Substitutions in an antibody Fv against 6,7-dimethyl-8-ribityllumazine synthase

The target is 6,7-dimethyl-8-ribityllumazine synthase from Pseudomonadota: MHKGPTIAVIIGSFHRAYGEIMLAQARDTAISVGLQLDEPVWVPGSMEKPLALKKALKRADIVGAVTLGIIERGETGHGLVMAQAVIKSIIDLQLETMKPIGVGILGPEITAEQIQPRLEPYARDAVLAVSSMLRETENIPI

The starting Fv, numbered sequentially along each chain (H: marks heavy, L: light, and target residues have no prefix), is: VH: QVQLVQSGAEVKKPGASVKVSCKAFGYTFTTPPIHWVRQAPGQGLEWVGWIYVSSGLTNYAQKFQGRVTMTRDTSISTAYMELSRLRSDDTAVYYCARFDIPNERMDIWGQGTMVTVSS VL: DIQMTQSPSSVSASVGDRVTIACRASESIEDELNWYQQRPGKAPQLLIYAASKLYSGVPSRFSGSGSGTDFTLTINSLQPEDFATYYCQQVYGLPYTFGGGTKLEIK

All structures and changes in binding described here are computed predictions, unconfirmed by measurement.

Introduced into the binder, H:T31E gives a predicted affinity that is conserved. H:Thr31 in CDR-H1 only grazes Gln116, while the glutamate makes a backbone hydrogen bond to it. The new bond brings no evident benefit, and the starting design remains the parent sequence.

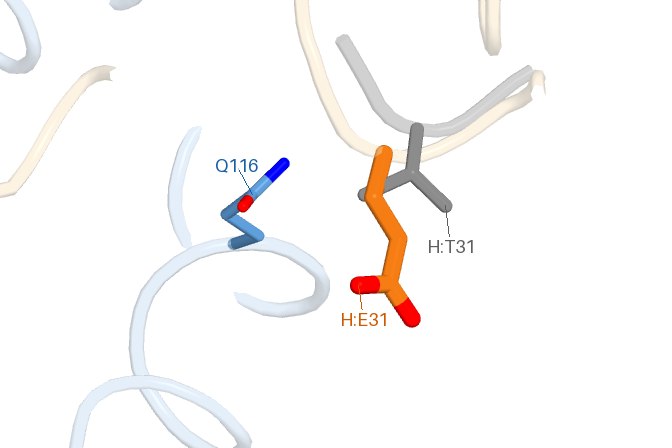
H:T31E beside Gln116, with the old side chain in gray, the new one in orange and the target in blue. The close-ups each come from a single predicted structure, whose polar contacts are dashed; the text goes by what most predictions agree on, which may be fewer bonds.

Should the binder carry H:Y52N, its affinity is predicted to fall sharply. H:Tyr52 in CDR-H2 rests against Ile21 and Glu120, and with asparagine the Fv cannot be placed reliably. A short polar side chain is probably a poor partner for the hydrophobic Ile21.

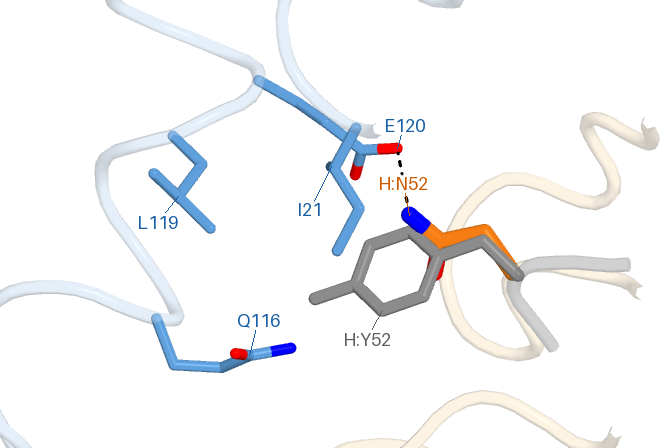
H:Y52N with target residues Ile21, Gln116, Leu119 and Glu120.

The next trial concerns L:L94D, and predicted binding worsens greatly. L:Leu94 in CDR-L3 lies against Glu20, whereas the variant has no dependable binding geometry. Aspartate removes nonpolar surface and would put one negative charge beside another, both plausible costs.

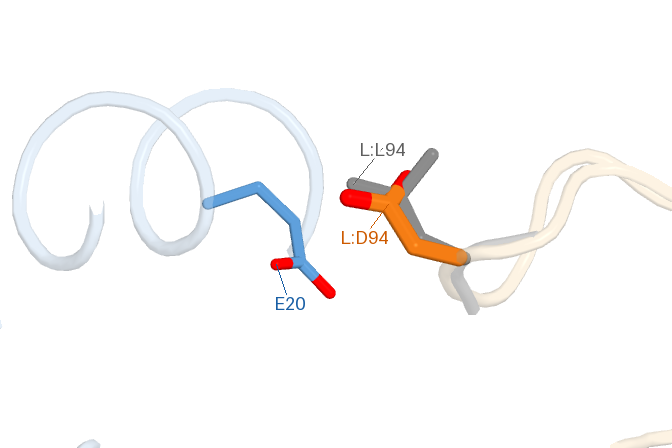
L:L94D laid onto the parent's pose, beside Glu20.

By the model's reckoning, the L:Y92K variant is about as good a binder as the parent sequence. L:Tyr92 in CDR-L3 packs against Arg16, and lysine trades that packing for a backbone hydrogen bond to the same residue. A positive charge seems tolerable here despite the arginine, but the substitution is not kept.

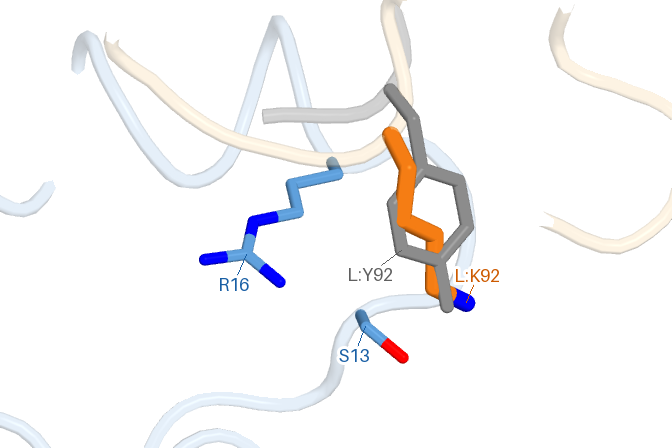
L:Y92K with Ser13 and Arg16 of the target.

Should H:N59S be made, recognition of the target is expected to continue essentially unaltered. H:Asn59 in CDR-H2 brushes Glu20 and Arg27, and the shorter serine makes no lasting contact. Those glancing contacts apparently contribute little, and asparagine stays.

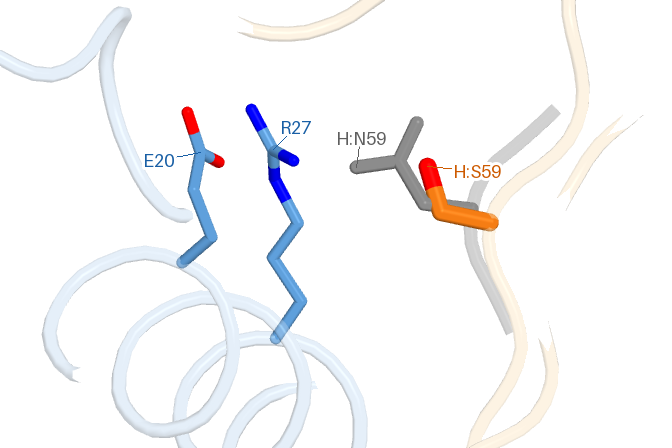
H:N59S with Glu20 and Arg27 of the target.

Once L:L94Y is made, the modelled interaction is severely undermined. The packing of L:Leu94 against Glu20 gives way to an uncertain pose. Since a large aromatic and a small acid both fare badly, this spot may need something close to leucine's size and aliphatic character.

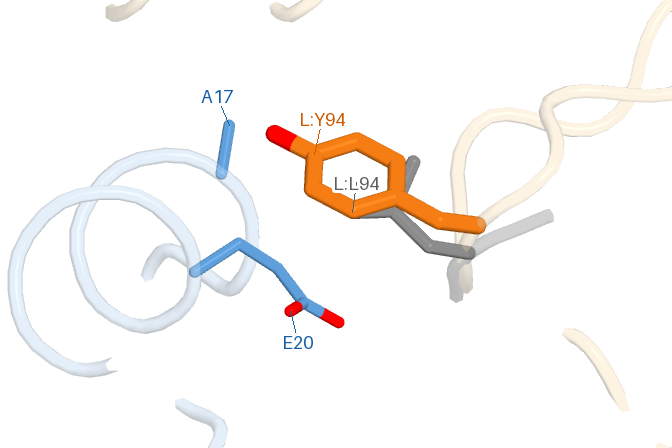
L:L94Y with target residues Ala17 and Glu20.

Introduced into the binder, H:Y52F gives a predicted affinity that is badly compromised. Phenylalanine keeps the ring of the tyrosine that meets Ile21 and Glu120, yet no convincing complex emerges. Only the hydroxyl is missing, and the parent shows no hydrogen bond from it to the target, so the contacts do not explain the loss.

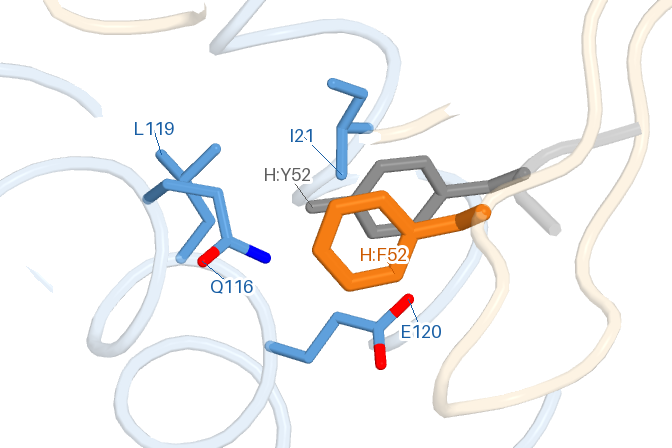
H:Y52F among Ile21, Gln116, Leu119 and Glu120.

Should the binder carry L:Y92D, its affinity is expected to fall. An acid might look like a natural partner for Arg16, but no well-defined arrangement replaces the tyrosine's packing. Given that lysine is tolerated, reach may matter more here than complementary charge.

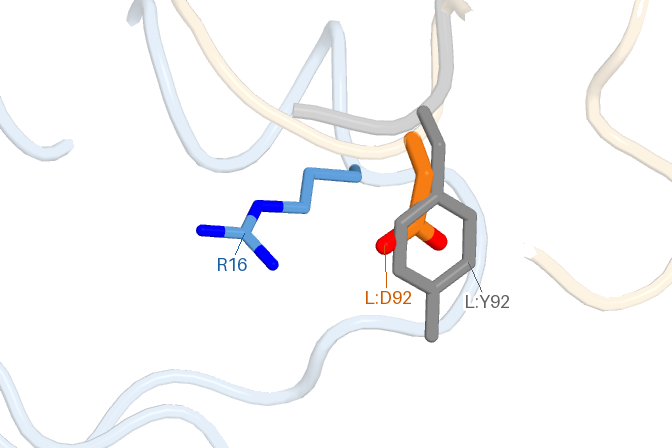
L:Y92D next to the target's Arg16.

With H:I101R, computed binding worsens by a wide margin. H:Ile101 in CDR-H3 sits against Tyr18, and the arginine variant finds no reliable pose. A long, charged side chain probably cannot reproduce the fit of a compact hydrophobic one against that aromatic residue.

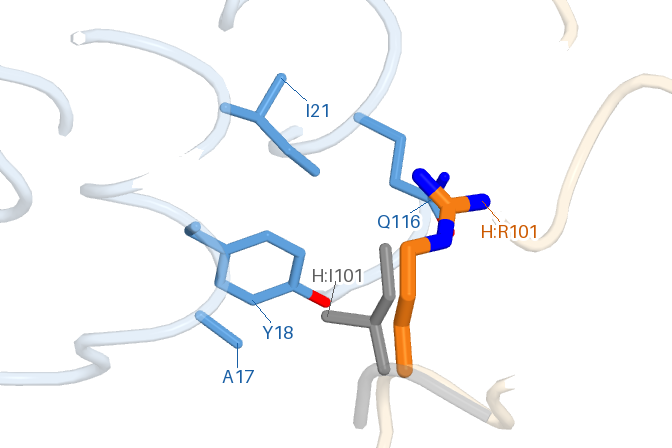
H:I101R laid onto the parent's pose, with Ala17, Tyr18, Ile21 and Gln116.

By the model's reckoning, the H:E104M variant is a far weaker binder than the parent sequence. H:Glu104 in CDR-H3 only skims Arg16 and Ala17, yet methionine leaves the docking uncertain. Those target residues begin a helix, where exposed backbone amides generally welcome a carboxylate, as would the arginine. Methionine offers similar length without that chemistry.

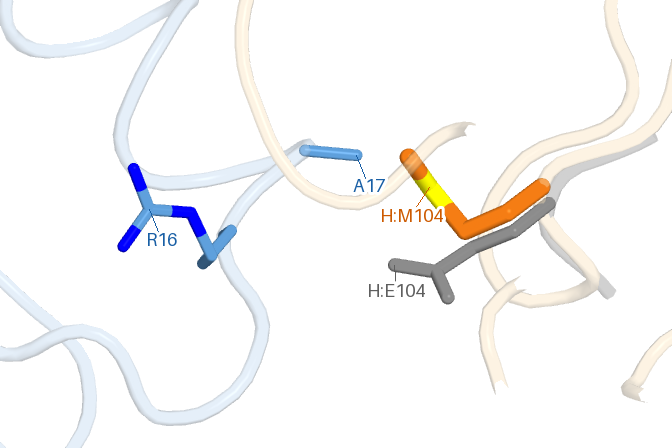
H:E104M laid onto the parent's pose, with Arg16 and Ala17.

Should H:E104F be made, recognition is predicted to deteriorate steeply. Again the light contact with Arg16 and Ala17 gives way to an unsettled complex. A flexible and an aromatic hydrophobe both do poorly, which suggests that the carboxylate is what matters.

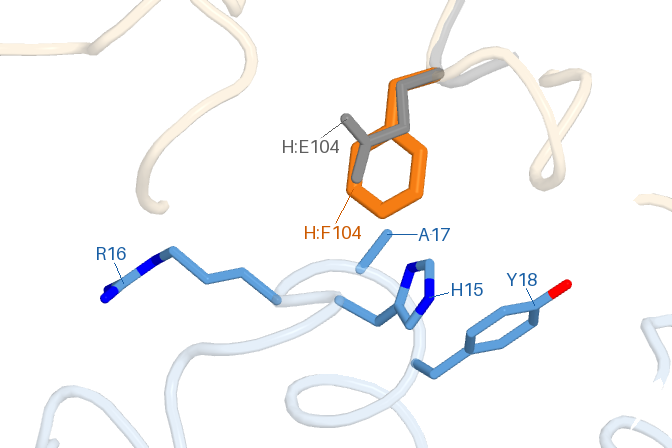
H:E104F with His15, Arg16, Ala17 and Tyr18.

Once H:F99L is made, the computed interaction is heavily undermined. H:Phe99 in CDR-H3 has only marginal contact with Ala17, and the leucine variant cannot be positioned with confidence. That contact hardly accounts for the loss, though the ring may help support the loop. The parent sequence is still the starting design.

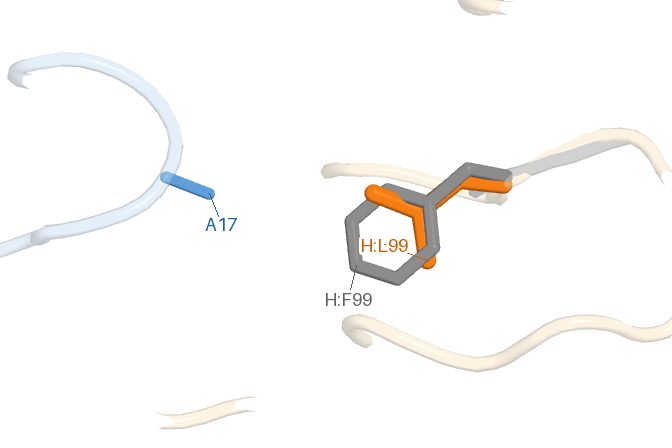
H:F99L near the target's Ala17.

Introduced into the binder, L:E32Y gives a predicted affinity that is improved. L:Glu32 in CDR-L1 has no persistent contact with the target, whereas tyrosine lies against Arg16 and hydrogen bonds to the backbone of Ser13. In CDR-H3, H:Phe99 now packs against Ala17, and H:Glu104 against His15 and Ala17.

Tyrosine offers a flat face for the arginine and a hydroxyl suited to an exposed loop backbone, and this anchor plausibly helps seat CDR-H3 as well. The variant becomes the parent sequence.

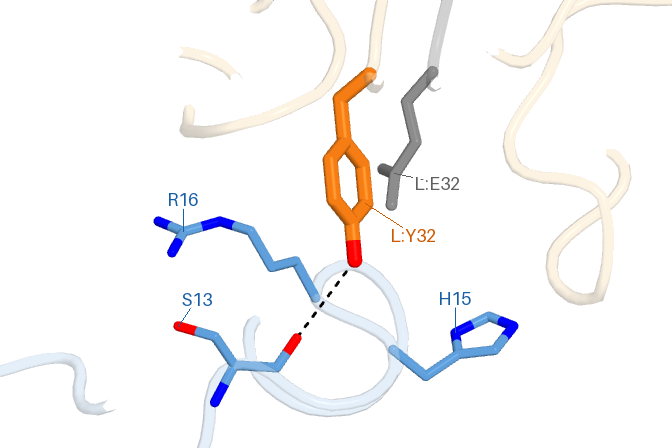
L:E32Y with target residues Ser13, His15 and Arg16.

Should this parent carry H:L57M, its affinity is predicted to fall a long way. H:Leu57 in CDR-H2 lies along a helix, against Ala24, Gln25 and Asp28, and methionine yields no trustworthy pose. Hydrophobicity alone seems insufficient, and leucine's branched, less flexible shape may be what fits.

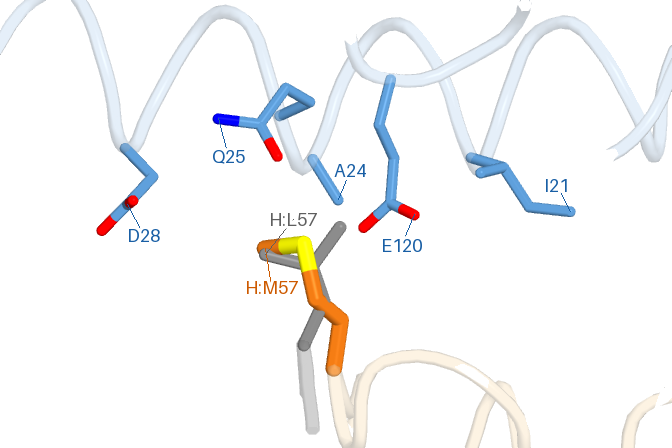
H:L57M with Ile21, Ala24, Gln25, Asp28 and Glu120.

When the substitution is H:Y52L, predicted binding improves. Tyrosine packs against Ile21 and Glu120, while leucine in this model keeps only Ile21. Elsewhere, H:Ser54 gains a hydrogen bond to Glu120, and H:Thr31 and H:Ile101 settle against Gln116, although H:Trp50 and H:Leu57 lose their packing with Ala24.

A compact aliphatic side chain may cover Ile21 while letting its neighbours shift, a combination that neither polar asparagine nor bulky phenylalanine offers. Those were tried without L:E32Y, however, so the comparison is imperfect. H:Y52L joins the parent sequence.

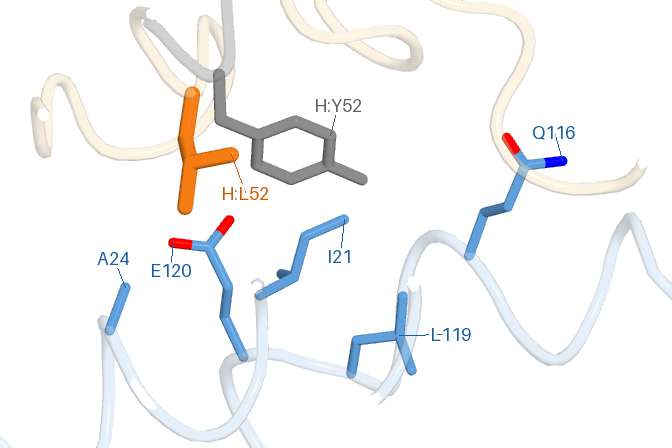
H:Y52L with Ile21, Ala24, Gln116, Leu119 and Glu120.

By the model's reckoning, the H:P33Q variant is a stronger binder than the parent sequence. H:Pro33 in CDR-H1 makes no consistent contact, and glutamine only just reaches Ile21. Around it, H:Trp50 and H:Leu57 regain Ala24, and H:Thr31 exchanges its packing against Gln116 for a backbone hydrogen bond. Meanwhile H:Ser54 loses its bond to Glu120, and H:Leu57 comes off Asp28.

With so little direct contact, the benefit is probably indirect, perhaps because removing proline frees the loop's backbone to adjust. The substitution is carried forward.

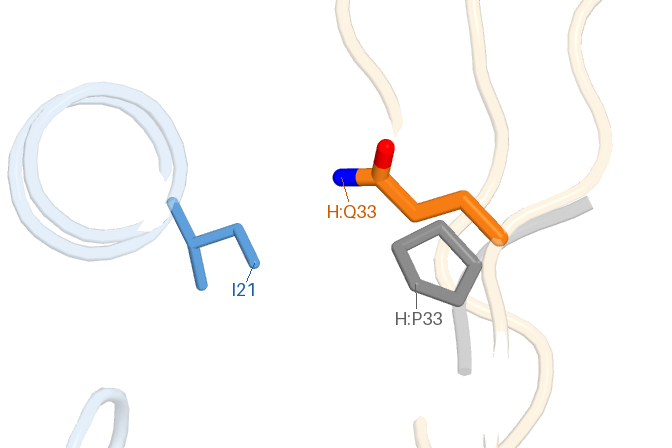
H:P33Q beside the target's Ile21.

Should H:L57D be made, recognition is expected to deteriorate drastically. H:Leu57 now rests against Ala24, Gln25 and Glu120, and with aspartate the complex is poorly defined. As with methionine, leucine's shape is lost, and the added charge may also repel Glu120 and Asp28. Leucine stays.

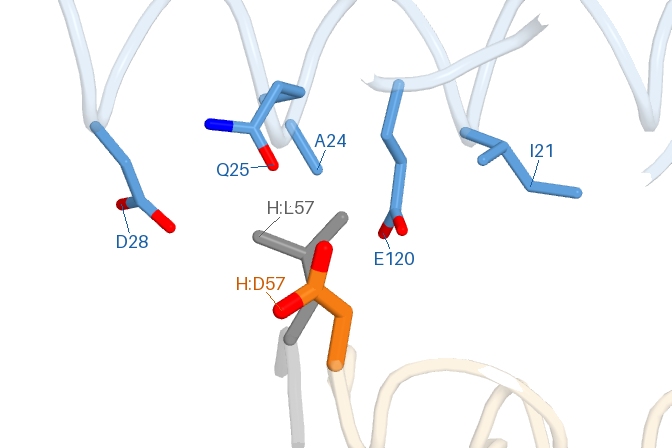
H:L57D among Ile21, Ala24, Gln25, Asp28 and Glu120.

The best design of the series combines L:E32Y, H:Y52L and H:P33Q: VH: QVQLVQSGAEVKKPGASVKVSCKAFGYTFTTPQIHWVRQAPGQGLEWVGWILVSSGLTNYAQKFQGRVTMTRDTSISTAYMELSRLRSDDTAVYYCARFDIPNERMDIWGQGTMVTVSS VL: DIQMTQSPSSVSASVGDRVTIACRASESIEDYLNWYQQRPGKAPQLLIYAASKLYSGVPSRFSGSGSGTDFTLTINSLQPEDFATYYCQQVYGLPYTFGGGTKLEIK

It is predicted to bind far better than the starting design, and its interface is modelled with confidence. In this model, L:Tyr32 hydrogen bonds to the backbone of Phe14 rather than Ser13, and H:Leu52 reaches Glu120 as well as Ile21, so such fine details deserve some caution.

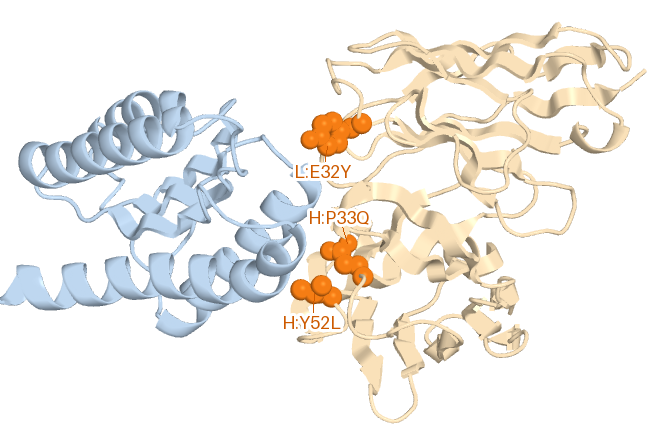
The whole final complex, with the target in pale blue, the binder in pale orange and the side chains from L:E32Y, H:Y52L and H:P33Q as orange spheres.

Along the target's helical surface, the predictions favor nonpolar side chains of the appropriate shape. H:Trp50, H:Leu52 and H:Ile101 gather around Ile21, with H:Ile101 also covering Tyr18. H:Leu57 lies against Ala24, Gln25 and Glu120, and L:Leu94 against Glu20. H:Ser55 adds a hydrogen bond to Glu120, and glutamine is preferred to proline at H:33.

Where the loop from Ser13 to His15 enters the helix, they favor aromatic packing and hydrogen bonds involving the backbone. L:Tyr32 and L:Tyr92 both meet Arg16, H:Phe99 rests on Ala17, and H:Pro102 makes a backbone hydrogen bond to His15. H:Glu104 bonds to the backbone of Arg16 and Ala17, which supports keeping an acid there.

The predictions leave some freedom at H:31 and H:59, and allow lysine at L:92. They disfavor aspartate at H:57, L:92 and L:94, arginine at H:101, asparagine or phenylalanine at H:52, tyrosine at L:94 and hydrophobic replacements for H:Glu104. Even the conservative-looking H:L57M and H:F99L carry large predicted costs, so shape appears to count as much as chemical class.